Interviewer: The target is a response regulator from Mailhella.
Target sequence: MEALVITPRPDFWDALRPAFAAHEASLRCVPTLEEGYALLRTSRFDLALLDLDVDTDALRKAAIGVLSINAMVNMASVCGMGEEKFHSAMEGLGLIMDLPRTPDEADIGRLLEALRVIMG
Starting nanobody, numbered sequentially along the chain: QVQLVESGGGLVQPGGSLRLSCAASGFTSSNSRMAWFRQAPGKEREGVSWLFLVVDLTTYVDSVKDRFTISRHNANNTVYLQMNMLKPEDTAIYYCAAFKSTYYGNAATRVDYWGQGTQVTVSS

Predicted complex (target, then binder):
Amino acid sequence: MEALVITPRPDFWDALRPAFAAHEASLRCVPTLEEGYALLRTSRFDLALLDLDVDTDALRKAAIGVLSINAMVNMASVCGMGEEKFHSAMEGLGLIMDLPRTPDEADIGRLLEALRVIMG
Amino acid sequence: QVQLVESGGGLVQPGGSLRLSCAASGFTSSNSRMAWFRQAPGKEREGVSWLFLVVDLTTYVDSVKDRFTISRHNANNTVYLQMNMLKPEDTAIYYCAAFKSTYYGNAATRVDYWGQGTQVTVSS
């Protein structure tokens, strides 16, 4: 399992690599949406993590950008926006969940277990 | 109870066109995603095109981009797939698909309702 992480804070995600490895997953970080989109066109990923420090409208547009390249890539956001706001802002796109702003190992485990069920 | 009924399949020469229809009953248009999948003999069912109703977005797999167009007619709750410049590789059973949830991905394993399928054969 390979995850693409679009993030301005790669060191934070590097610290979580052991949590991903414990679930037989790897991650590749890129700093911008443009670089993330370029990789999605040329490489296969099971998951795209949108760790963007942006408002909900920009996050929605970023997710639409992923779907425009590959509708079958699973997506999660990293905003900690609460269920009600996540539902209203991100409904209809097939996102699998929204993680806290500072996800821990348990959050990563929950995400990757959910992803494994979705992938079947 | 949701029912999806495909029509419009058939035999066509390479370079030809077909328009598939999917009539949906018992299905509301709000928050729903609809898609076309296809299955060639001996292969797994694969995605072709998606219609994301909430965001008014259409997407396509690379192999059909610029040849196929997914669209919807709200008045009769029908989804279409216009297929142009058909190739022998497009030969398959085409399935209309609907997703009940607006979450949890867009792959075949997450489809809640399937149509019966319509055969498309591209042969000279």
The structures and outcomes discussed here are all computed by a structure prediction model, and no experiment has checked them. The first variant is L57->I/T102->R/A107->F, with one mutation in CDR2 and two in CDR3. How does it compare with the parent, which for now is the starting design?

Designer: It is predicted to impair binding, so the starting design stays the parent. L57 packs against the target's I64 and L67, while I57 keeps only I64. T102 sits on E91 and G92 and forms a backbone-to-backbone H-bond with G94; R102 has no lasting contact. A107 rests on M72, but F107 turns to I118. The whole pose shifts, and N106 loses its side-chain H-bond to the backbone of A71. Phenylalanine may simply be too bulky where alanine sat, though the three mutations can't be separated.

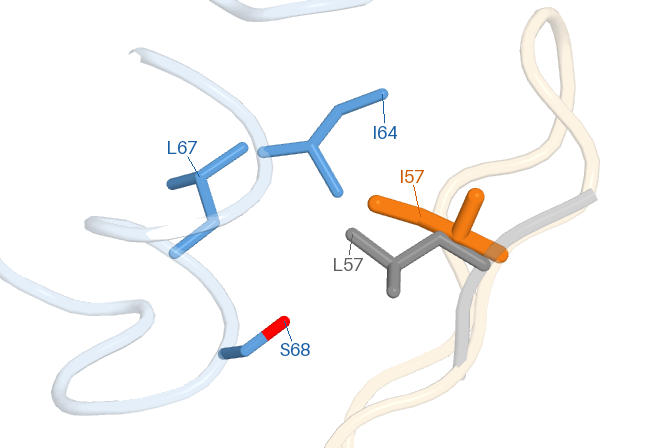
Close-up of L57->I beside the target's I64, L67 and S68, with the old side chain in gray, the new one in orange and the target's residues in blue. Dashes in these pictures mark polar contacts in a single prediction; the text goes by what most predictions agree on, which may be fewer bonds.

Interviewer: Next comes F52->M/G105->S/A107->I, again one mutation in CDR2 and two in CDR3. What happens?

Designer: Binding is predicted to be strongly impaired, and the parent is unchanged. F52 covers the target's L67, A71 and L93; M52 holds only L67. G105 gives up its backbone H-bond with G94, as S105 does little more than brush H87 and L95. I107 leaves M72 for I118, much as F107 did, and the pose shifts again. R33 gains an H-bond to the backbone of A71, but N106 loses its own there. A plausible reading is that methionine, which isn't aromatic, fills the phenylalanine's place poorly.

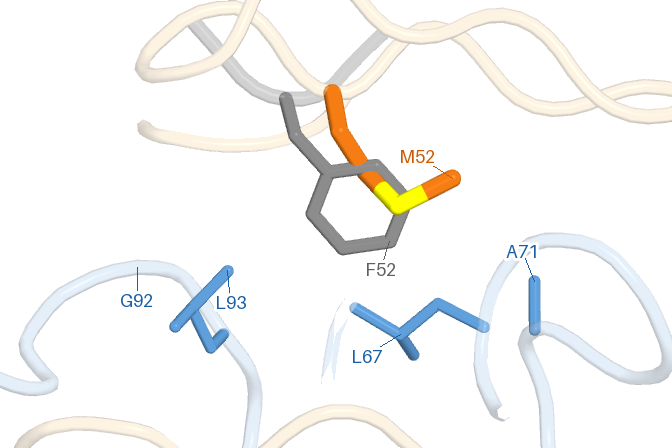
Close-up of F52->M with the target's L67, A71, G92 and L93.

Interviewer: Now Y103->R/T109->N, both in CDR3. Is the parent better or worse than this?

Designer: Worse: the variant is predicted to improve binding, and it becomes the new parent. Y103 packs on the target's F86, H87 and L95, and R103 gives nearly all of that up, just grazing G94. N109 keeps the side-chain H-bond to the backbone of I118 that T109 made. Nearby, S101 now reaches E91, with an H-bond and packing, and its backbone bonds with that of G92, while T102 lets go of E91. The new polar contacts at S101 may make up for the lost tyrosine packing, but which mutation brings them is not settled.

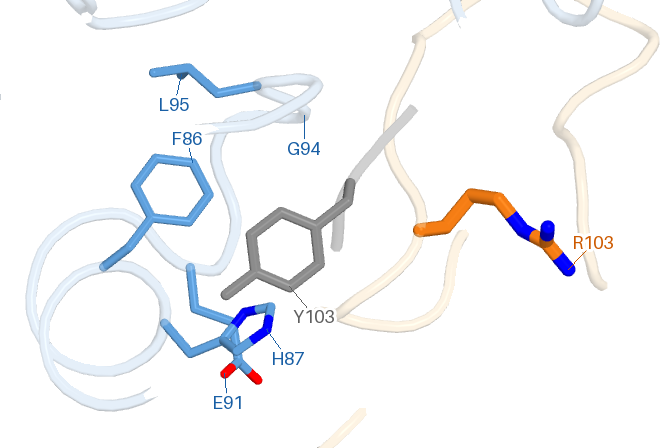
Close-up of Y103->R with the target's F86, H87, E91, G94 and L95.

Interviewer: On that new parent, take T59->D/A107->L, in CDR2 and CDR3. How does the pair fare?

Designer: It is predicted to impair binding by a wide margin, so the parent stays. The side chain of T59 H-bonds to the backbone of L67 on the target. D59 bonds to the backbone of A71 instead and packs there too. L107 still lies on M72, as A107 does, and R33 even picks up G92. The contact list is no shorter, so it doesn't explain the drop. One possibility is that aspartate's negative charge is poorly placed at this largely nonpolar surface.

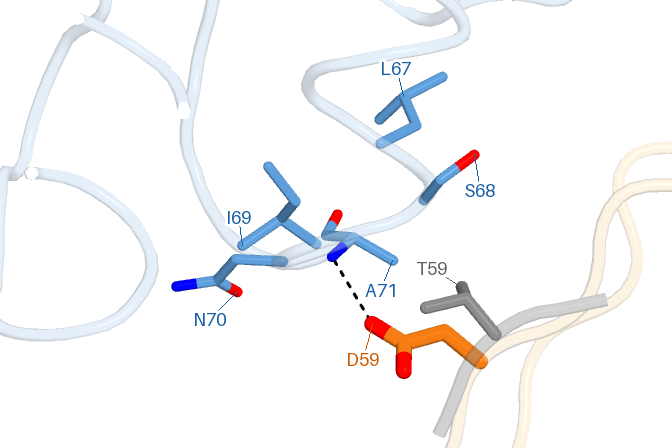
Close-up of T59->D with the target's L67, S68, I69, N70 and A71.

Interviewer: What about R33->S/F52->W/S101->K, which touches all three CDRs?

Designer: This one is predicted to impair binding strongly, and it is not carried forward. R33 only skims G92 and G94, and S33 reaches nothing. W52 keeps L67 but loses A71 and L93. K101 still packs on E91, without the H-bond S101 makes to it or the backbone bond with G92. T59 and G105 also drop their H-bonds to L67 and G94. Tryptophan is aromatic like phenylalanine but larger, so size may be the trouble at 52; the variant can't say how much each mutation costs.

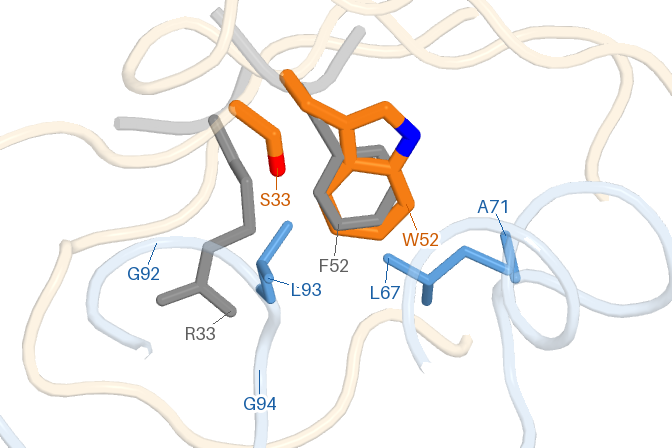
Close-up of F52->W and R33->S with the target's L67, A71, G92, L93 and G94.

Interviewer: And V55->I/T59->I, a CDR2 pair?

Designer: Binding is predicted to be impaired, though not as severely as in the previous variant, and the parent holds. I55 packs on the target's I64 and L93 exactly as V55 does. I59 swaps the H-bond to the backbone of L67 for packing on L67 and S68, and neighboring F52 loses A71. Isoleucine's side chain can't form an H-bond, which probably leaves a polar spot on the target unsatisfied.

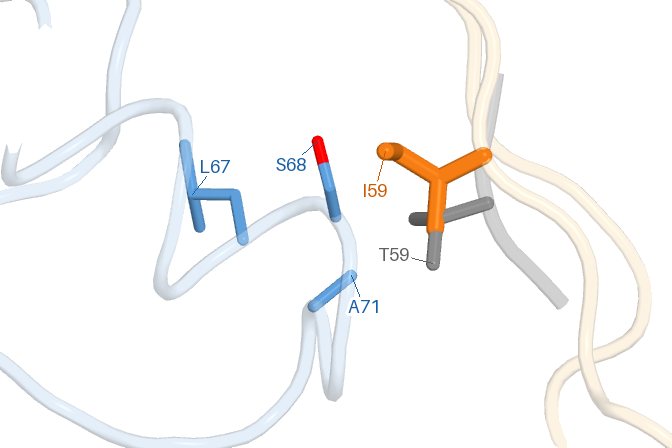
Close-up of T59->I with the target's L67, S68 and A71.

Interviewer: Here is a single mutation, K100->P in CDR3. What does it do?

Designer: It is predicted to impair binding, and since it stands alone, the effect belongs to it. Neither K100 nor P100 has a lasting contact with the target. The change shows up next door: S101 loses its H-bond to E91, its packing there and its backbone bond with G92, while Y104 gains L95. Proline restricts the backbone, so it may keep S101 from reaching its partners.

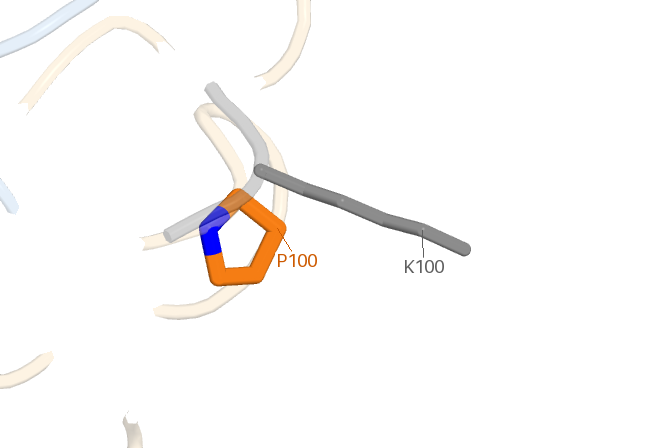
Close-up of K100->P, with no target residue near enough to be drawn.

Interviewer: Then W50->V/R110->T, from CDR2 and CDR3?

Designer: The predicted loss of binding is large, and the parent remains. W50 spans the target's A71 and M72, and V50 keeps only A71. T110 still packs on I118, as R110 does. Farther off, T59 loses its H-bond to the backbone of L67, and Y104 comes away from I118. Valine is probably too small to cover what tryptophan covers, though a share of the loss could come from position 110.

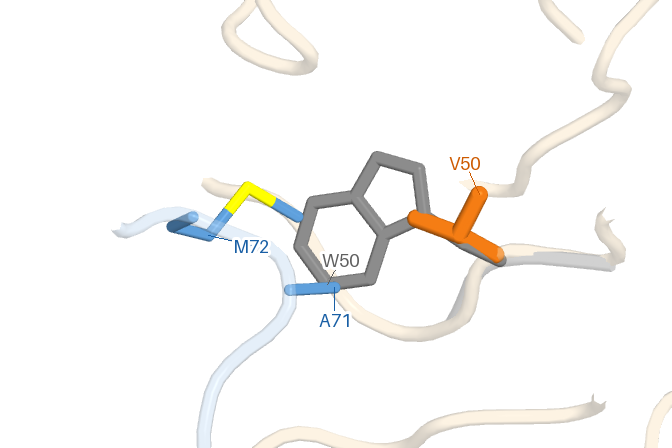
Close-up of W50->V with the target's A71 and M72.

Interviewer: Another lone mutation, Y104->P in CDR3. Which way does it go?

Designer: It is predicted to improve binding and becomes the new parent, with the credit going to this mutation alone. Y104 packs on the target's I96 and I118; P104 keeps I118 and gives up I96. In exchange, T102 settles on E91 again. The smaller side chain may leave the loop freer to sit this way, but one contact lost and one gained hardly account for the result.

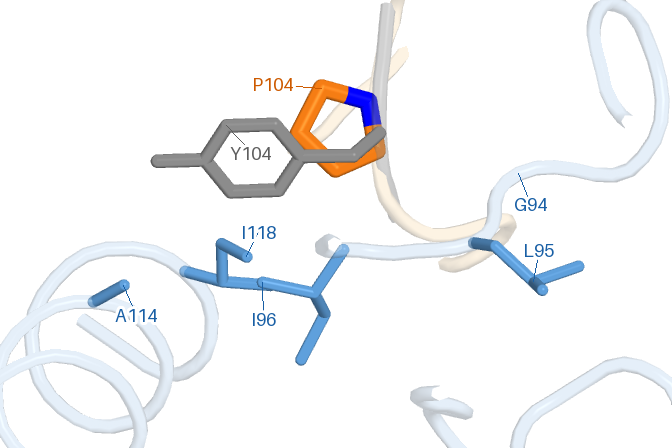
Close-up of Y104->P with the target's G94, L95, I96, A114 and I118.

Interviewer: On top of that, F99->I/S101->K/A107->G, all in CDR3. Better or worse?

Designer: Better: it is predicted to improve binding, and it takes over as parent. Position 99 has no steady contact with the target before or after. K101 loses the H-bond S101 makes to E91, but still packs on that residue and keeps the backbone bond with G92. G107 only just meets M72, where A107 packs. Lysine's positive charge suits the negative E91, which may help, yet the gain belongs to the three mutations together.

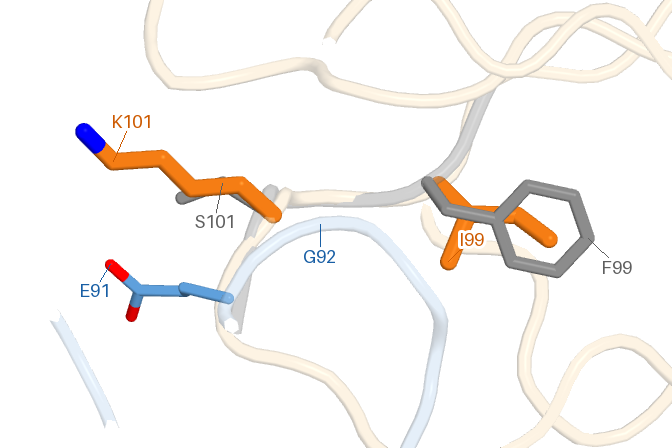
Close-up of S101->K and F99->I with the target's E91 and G92.

Interviewer: From this parent, F52->I/P104->Y/N106->F puts a tyrosine back at 104. What is the result?

Designer: The variant is predicted to impair binding greatly, so the parent is kept. I52 holds L67 but not A71 or L93. Y104 spreads over G94, L95, I96 and I118, far more than P104, which packs only on I118. F106 trades N106's side-chain H-bond to the backbone of A71 for packing on A71 and L67. L57 also loses I64. Phenylalanine can't replace that H-bond, a likely part of the cost, and the wider reach of Y104 doesn't rescue the variant.

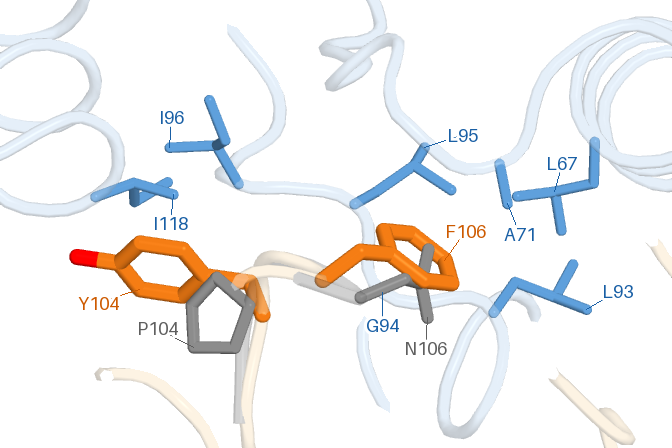
Close-up of P104->Y and N106->F with the target's L67, A71, L93, G94, L95, I96 and I118.

Interviewer: How about R33->S/N109->T, in CDR1 and CDR3?

Designer: Binding is predicted to be much impaired, and the parent stands. R33 lightly meets G92, L93 and G94, and S33 meets none of them. N109 H-bonds to the backbone of I118; T109 packs on M72 instead, although threonine made that same bond in the starting design. The pose shifts, costing F52 its hold on L93, T59 its H-bond to L67 and K101 its packing on E91. Asparagine's longer polar side chain may hold the bond more dependably here.

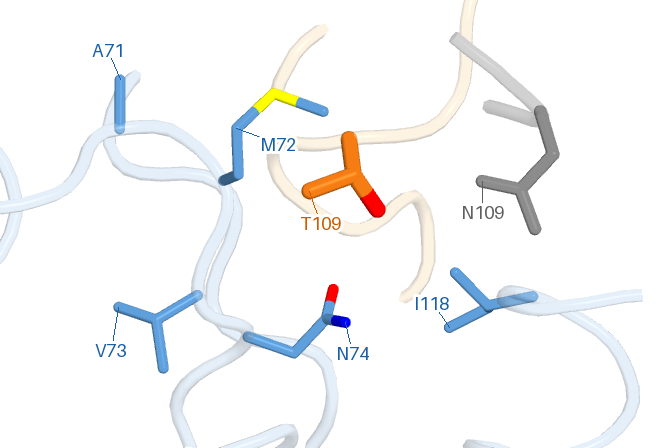
Close-up of N109->T, the old binder laid onto the new pose, with the target's A71, M72, V73, N74 and I118.

Interviewer: Consider L57->V/T59->F/P104->I, two in CDR2 and one in CDR3. What do the predictions say?

Designer: They say binding is strongly impaired, and the parent doesn't change. V57 merely grazes I64 and misses L67, both of which L57 covers. F59 packs on A71 but lacks the H-bonds T59 makes to the backbones of L67 and S68. I104 touches more than P104, adding L95 and I96 to I118. Valine is smaller than leucine, which probably explains the thinner contact at 57, but the three effects are tangled.

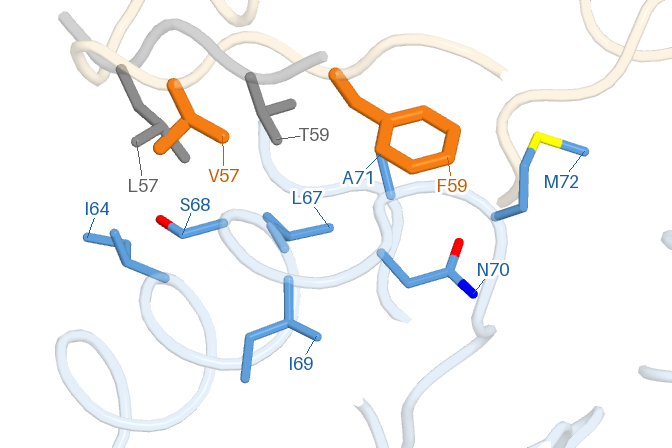
Close-up of T59->F and L57->V with the target's I64, L67, S68, I69, N70, A71 and M72.

Interviewer: L57->I returns here, paired with R110->K in CDR3. Any different?

Designer: It is again predicted to impair binding, this time by a large margin, and the parent remains. As before, I57 keeps I64 and loses L67. K110 packs on I118 just as R110 does, with the same positive charge. Isoleucine is as greasy as leucine but branches differently, so shape may matter at 57. The contacts alone don't show why the drop is so large.

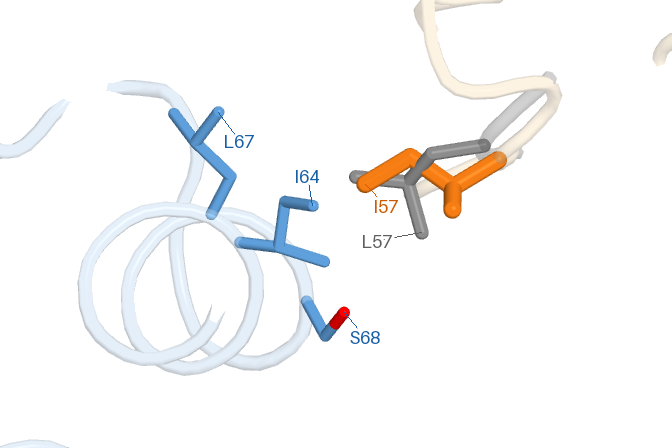
Close-up of L57->I with the target's I64, L67 and S68.

Interviewer: Two CDR1 mutations now, N31->I/R33->Q. What comes of them?

Designer: Binding is predicted to be strongly impaired, and the parent is retained. The contacts offer no explanation: position 31 has none either way, and Q33 makes the same faint touches on G92, L93 and G94 as R33. What does vanish is the positive charge at 33, which may matter, but I31 could be responsible as well.

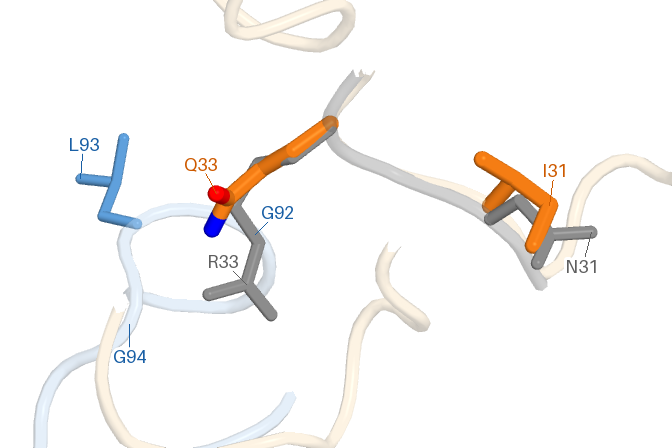
Close-up of R33->Q and N31->I with the target's G92, L93 and G94.

Interviewer: And V55->I/G105->T/R110->V, from CDR2 and CDR3?

Designer: It is predicted to impair binding severely, so the parent stays in place. I55 matches V55's packing on I64 and L93. T105 exchanges G105's backbone bond with G94 for packing on N74 and I118. V110 loses I118, and V54 lets go of G92, while P104 gains I96. Glycine has no side chain, which probably helps it lie close to G94.

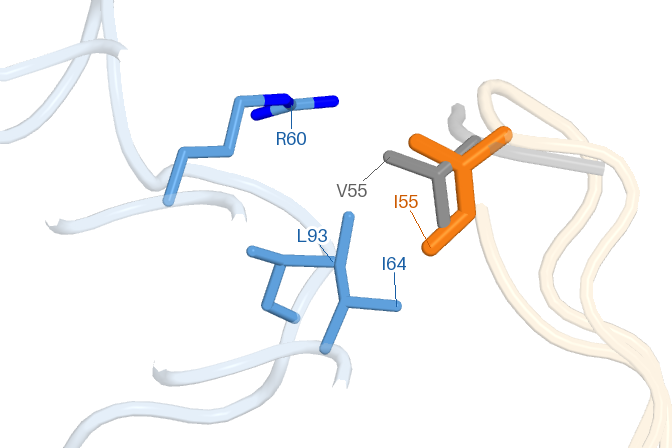
Close-up of V55->I with the target's R60, I64 and L93.

Interviewer: Which design is the overall best, then?

Designer: The current parent. It carries Y103->R/T109->N, Y104->P and F99->I/S101->K/A107->G, and it is predicted to improve binding greatly over the starting design, with a confidently modelled interface.
Best design: QVQLVESGGGLVQPGGSLRLSCAASGFTSSNSRMAWFRQAPGKEREGVSWLFLVVDLTTYVDSVKDRFTISRHNANNTVYLQMNMLKPEDTAIYYCAAIKKTRPGNGANRVDYWGQGTQVTVSS

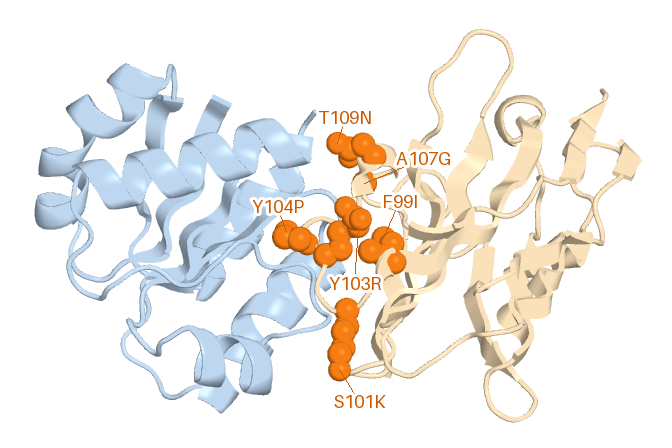
The whole final complex, with the target in pale blue, the binder in pale orange and the side chains that differ from the start as orange spheres.

Interviewer: What does this target want from a binder?

Designer: The predictions favor a greasy CDR2 on the target's I64, L67, A71, M72 and L93. Keep W50, F52 and L57: every replacement tried there loses contacts and comes with impaired binding, though always alongside other mutations. V55 is best left alone too, since isoleucine brings no new contact. Position 59 wants threonine, whose side chain H-bonds to the target's backbone; aspartate, isoleucine and phenylalanine all sit in weaker variants.

In CDR3, the predictions favor a small residue at 107, glycine or alanine, over bulky ones. They favor glycine at 105 for its backbone bond with G94, and asparagine at 106 and 109 for side-chain H-bonds to the backbones of A71 and I118. Lysine at 101 suits E91, provided the backbone bond with G92 survives. Proline helps at 104 but hurts at 100, so it is no general remedy. Arginine is the safer choice at 33 and 110, for reasons the contacts leave unclear. Above all, avoid judging a mutation by contact count: several variants gain contacts and are still predicted to bind worse.